# Reading a nanobody interface through its side chains

The target is the UPF0250 protein GBM95_00095 from Sutterella.

Target sequence: MTEAEKKDVVTIDSEVVQDKESEQLKEAVEQSEALMKFPMEFPIKVMGDASPSFPKEIIGITKSHFEDFDEKNVAVTWSRTRKYQCVTITVTARSREQLDDMYRALTACPMVKYAL

Starting nanobody, numbered sequentially rather than by an antibody scheme: EVQLLESGGGLVQPGGSLRLSCAASGFTFFQSAMSWVRQAPGKGPEWVSGILGFGSRTYYADSVKGRFTISRDNSKNTLYLQMNSLRAEDTAVYYCARGASIDGDPFFDYRGQGTLVTVSS

Every structure and binding effect here is predicted; none is measured.

## CDR1, CDR2 and CDR3

Are A to T at position 33, F to K at 54 and S to E at 56 together a gain or a loss for this binder? A large predicted loss. In the starting design, our baseline, A33 touches target L116, F54 nestles against target M36, F42 and L99, and S56 grazes target V29. The mutant cannot be placed reliably. A charge in F54's greasy site is a plausible culprit, though it is not tested alone.

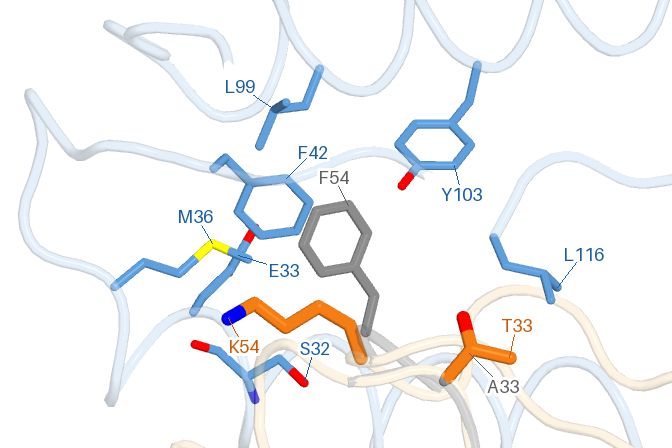
F to K at 54 and A to T at 33, laid onto the baseline pose near target M36, F42 and L116, with old side chains gray, new ones orange and target residues blue. Dashes in these pictures mark polar contacts in a single prediction; the text follows the consensus of the predictions, so the two can differ.

Does F to L at position 30 raise binding? It doesn't; predicted binding falls. In CDR1, F30 rests against target L35, M36 and M40. Leucine is also hydrophobic, and with no dependable model of the mutant, the cause is unclear.

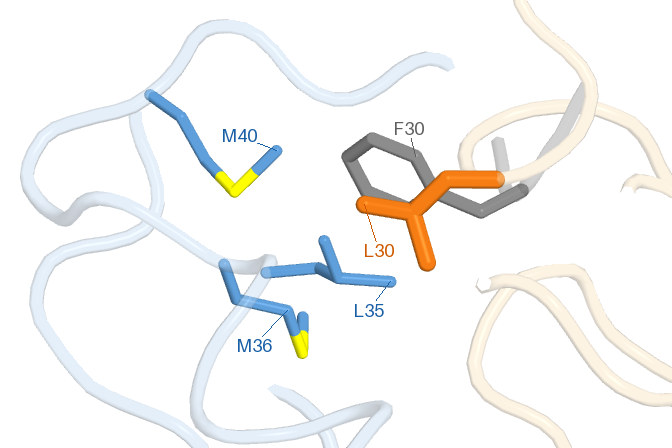
F to L at 30, beside target L35, M36 and M40.

Do R to H at position 57, D to L at 103 and F to S at 107 weaken or strengthen the grip? They are predicted to weaken it. R57 only brushes target T107, D103 hydrogen-bonds to target Y84, and F107 sits among target M47, W78, S79, Y84, Q85 and C86. Losing that ring looks costly, but the mutant's placement is uncertain and any replacement could contribute.

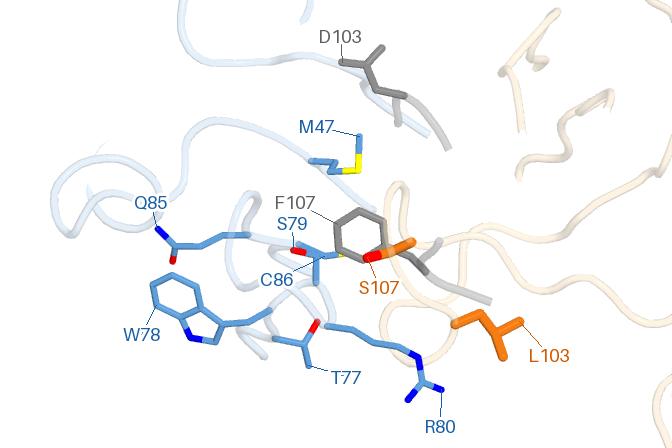
F to S at 107 and D to L at 103, near target M47, W78 and C86.

Is binding gained or reduced with F to L at position 30, S to E at 56 and G to L at 104? Sharply reduced, by prediction. F30 lies on target L35, M36 and M40, while S56 and G104 merely skim target V29 and R80, respectively. No trustworthy complex emerges to apportion the blame.

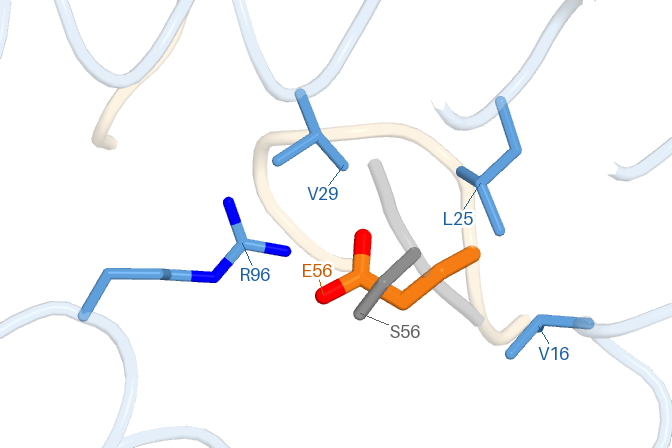
S to E at 56, near target L25, V29 and R96.

## Around target R80 and Y103

Consider P to D at position 106: does it raise, lower or preserve binding? It roughly preserves predicted binding. The CDR3 proline leans on target R80, and aspartate forms a salt bridge there instead. Such ion pairs compete with water, which may explain the lack of benefit. The baseline stays.

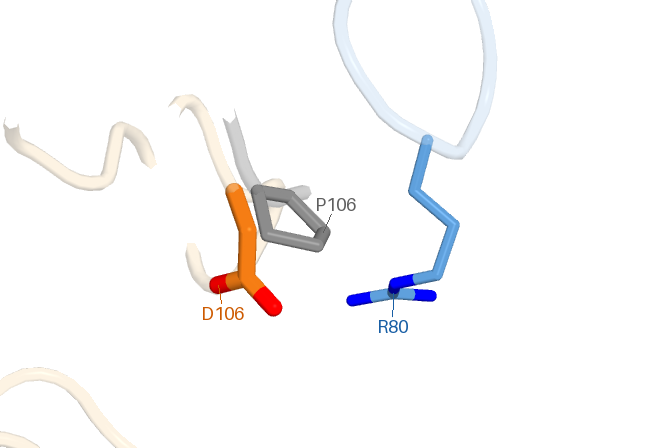
P to D at 106, beside target R80.

Are L to N at position 52, I to V at 102 and P to G at 106 a gain or a loss? A predicted gain, and all three enter the baseline. N52 keeps leucine's contacts with target Y103 and L116. V102 retains target Y84, K113 and Y114 and adds M47, while G106 no longer rests steadily on target R80. Binder Q31 now reaches target P43, and binder R57 meets target Y103. Trimmer side chains may let the loops settle better, but no single replacement can take the credit.

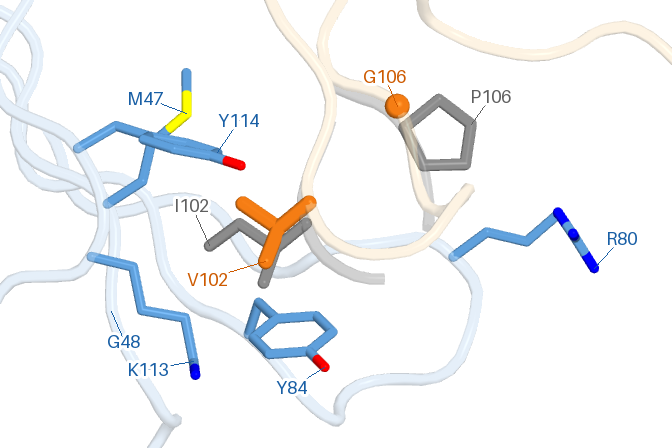
I to V at 102 and P to G at 106, with target M47, R80, Y84 and Y114.

Do S to N at position 56 and S to I at 101 raise binding? They don't; the prediction is lower. Both serines hardly meet the target. N56 gains a hydrogen bond to target D100, but I101 finds no lasting partner, V102 loses target K113 and F107 loses target Q85. The new bond apparently fails to repay the lost packing.

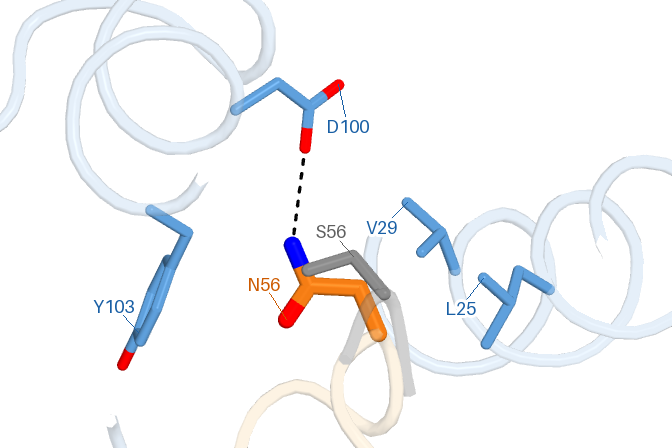
S to N at 56, near target D100 and Y103.

Does D to L at position 105 weaken or strengthen the grip? Neither; the modelled grip is essentially unchanged, and D105 stays. Aspartate hydrogen-bonds to the target's S79–T81 loop, whereas leucine just grazes target R80. The binder shifts, also breaking D103's hydrogen bond to target Y84. The contacts don't explain why this costs so little.

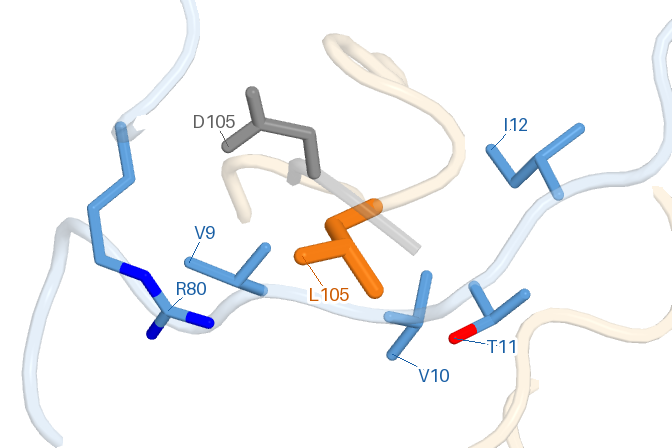
D to L at 105, with the old binder laid onto the new pose, near target V10, I12 and R80.

Is binding gained or reduced with S to E at position 56 alone? Reduced, in the model. Like serine, glutamate only skims target L25 and V29, but binder W47 loses target Y114 and N52 loses target Y103. A longer, charged side chain may fit poorly beside this nonpolar stretch of helix.

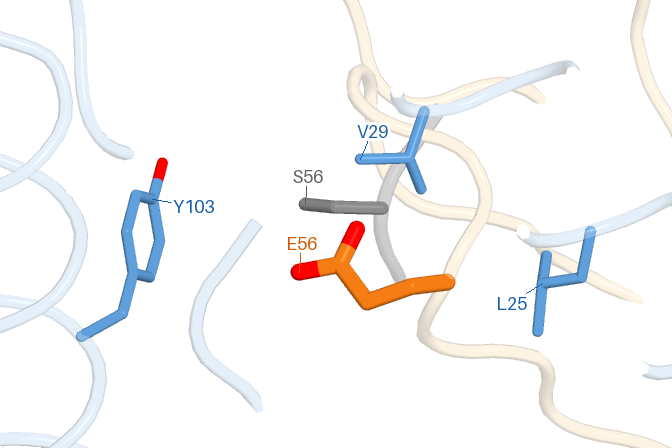
S to E at 56, near target L25, V29 and Y103.

## The target's strands and neighboring helices

Consider N to W at position 52 with D to Y at 103: is binding raised, lowered or preserved? Predicted binding is lowered greatly. N52 fits against target Y103 and L116, and D103 hydrogen-bonds to target Y84. Large rings could crowd either site, although the mutant yields no convincing arrangement to check.

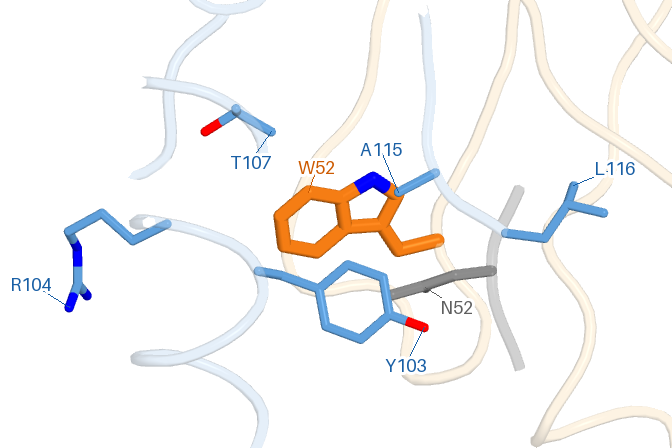
N to W at 52, near target Y103, T107 and L116.

Are A to M at position 100 and F to I at 107 a gain or a loss? A heavy predicted loss. Both original CDR3 residues touch target M47, with F107 spreading across the adjacent strands. How the mutant sits is unresolved; enlarging one side chain while shrinking the other may spoil their shared fit.

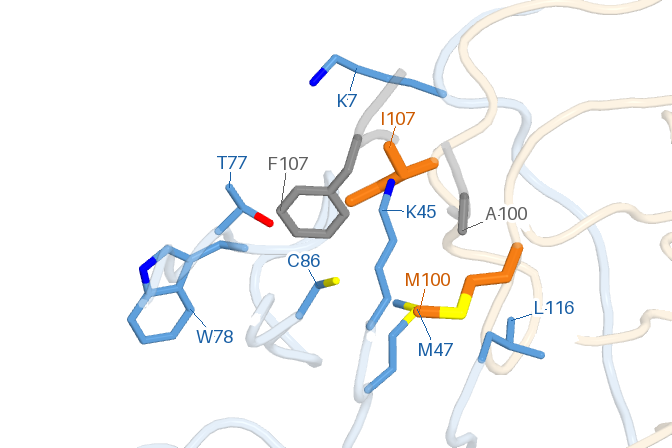
A to M at 100 and F to I at 107, near target M47, W78 and C86.

Does F to L at position 30 raise binding on the current baseline? It does, by prediction, and L30 is carried forward. Here F30 touches target L35 and M40, while leucine touches target L35 and M36. That small exchange doesn't explain why the same replacement hurts the starting design. Its value seems to depend on the intervening changes at 52, 102 and 106.

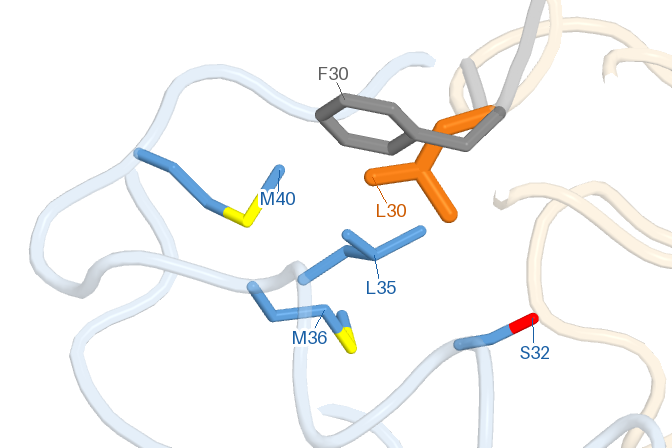
F to L at 30, with target S32, L35, M36 and M40.

## CDR3 and the target's W78–C86 stretch

Does F to T at position 107 weaken or strengthen the grip? It weakens the computed grip. Threonine keeps none of the ring's steady contacts with target M47, W78, S79 and Y84–C86. The binder moves, and A100 also leaves target M47. This isolated replacement suggests that the patch needs a broad hydrophobic side chain.

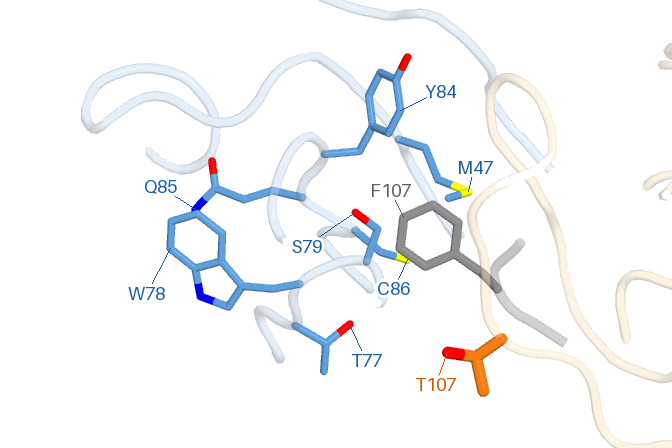
F to T at 107, near target M47, W78, Y84 and C86.

Is binding gained or reduced with D to E at position 105 and G to P at 106? Gained, in the model, and both join the baseline. E105 preserves aspartate's hydrogen bonds to target S79, T81 and the backbone of R80 and T81. G106 brushes that loop, while the restored proline has no stable partner. The contacts leave the gain unexplained, though glutamate's reach or proline's stiffness might help.

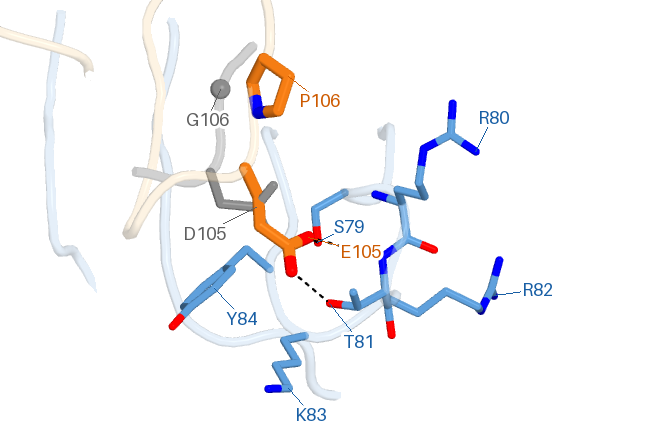
D to E at 105 and G to P at 106, beside target S79, R80, T81 and Y84.

Consider D to L at position 103 with F to S at 107: is binding raised, lowered or preserved? Lowered steeply, by prediction. L103 touches target M47 and Y84 but lacks aspartate's hydrogen bond, and S107 gives up the ring's extensive packing. As the binder shifts, V102 loses target Y84 and K113, and E105 loses its bond to target S79. The missing ring probably contributes, as it does with threonine.

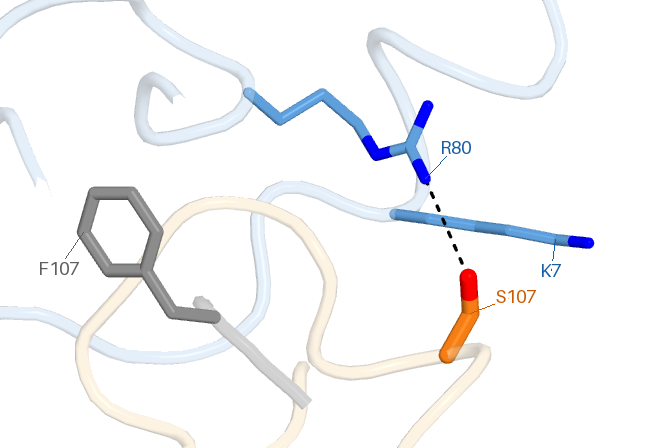
F to S at 107, with the old binder laid onto the new pose, near target K7 and R80.

## Around target F42 and L116

Are I to Y at position 51 and F to W at 54 a gain or a loss? A large predicted loss. In CDR2, I51 scarcely reaches target L116, while F54 is lodged among target M36, F42, R96, L99 and Y103. With no reliable mutant structure, excess bulk is only a reasonable guess.

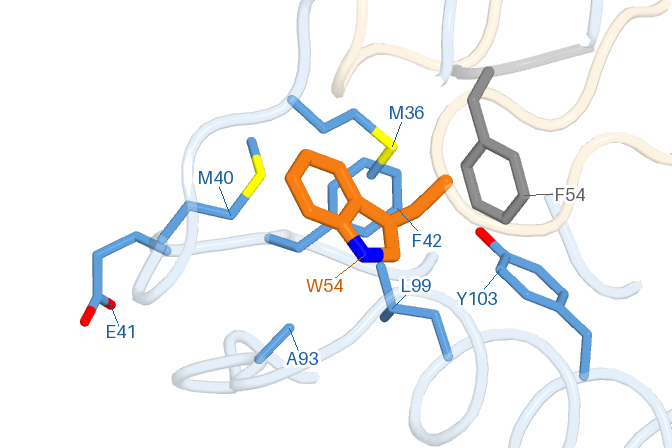
F to W at 54, laid onto the baseline pose near target M36, F42, L99 and Y103.

Do A to F at position 33 and I to W at 51 raise binding? They don't; predicted binding drops sharply. F33 keeps alanine's contact with target L116, and W51 trades a glancing touch there for target L25 and A28. The repositioned binder gains hydrogen bonds to target Q31, but W47 loses target Y114 and N52 loses target Y103 and L116. The added bulk seems to push it off a better fit.

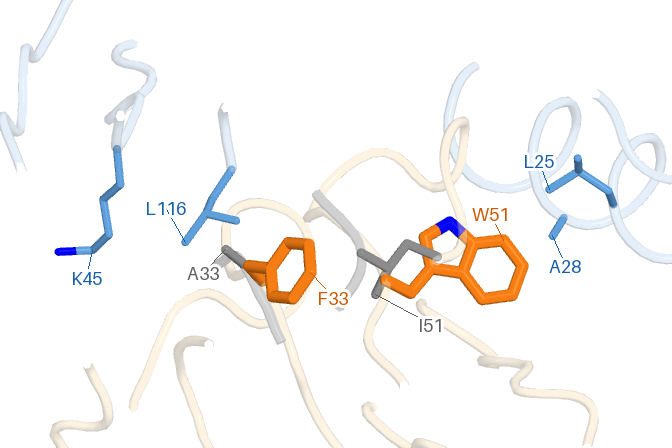
A to F at 33 and I to W at 51, with target L25, A28 and L116.

## What this target wants from a binder

The best design is predicted to bind far better than the start. It carries F to L at position 30, L to N at 52, I to V at 102 and D to E at 105.

Its sequence: EVQLLESGGGLVQPGGSLRLSCAASGFTFLQSAMSWVRQAPGKGPEWVSGINGFGSRTYYADSVKGRFTISRDNSKNTLYLQMNSLRAEDTAVYYCARGASVDGEPFFDYRGQGTLVTVSS

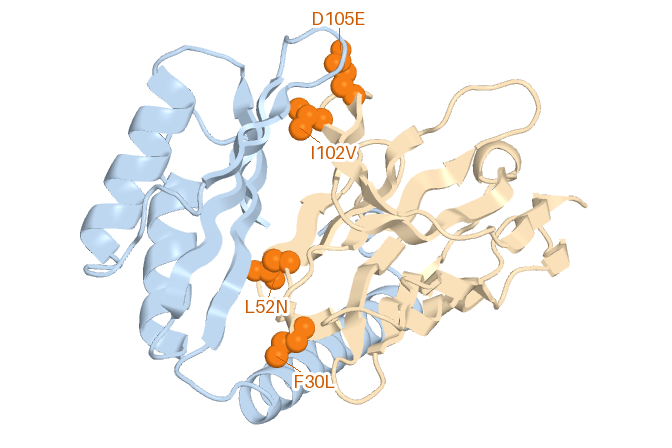
The whole final complex, with the target pale blue, the binder pale orange and side chains that differ from the start as orange spheres.

The predictions favor two phenylalanine anchors: F107 against target M47, W78 and Y84–C86, and F54 among target M36, F42, L99 and Y103. The evidence is cleaner for F107, since F54 never changes alone.

Around them, the favored side chains are modest in size: A33 and N52 by target L116, A100 and V102 by target M47, and serine at 56. L30 suits target L35 and M36, though only in the later background. Acidic D103 and E105 supply hydrogen bonds to target Y84 and the S79–T81 loop, but leucine's tolerance at 105 suggests those bonds are not indispensable.

The predictions argue against a small polar residue at 107, glutamate at 56, and combinations that add bulk at 33, 51, 52, 54 or 100. They favor preserving the existing packing over adding a hydrogen bond at its expense.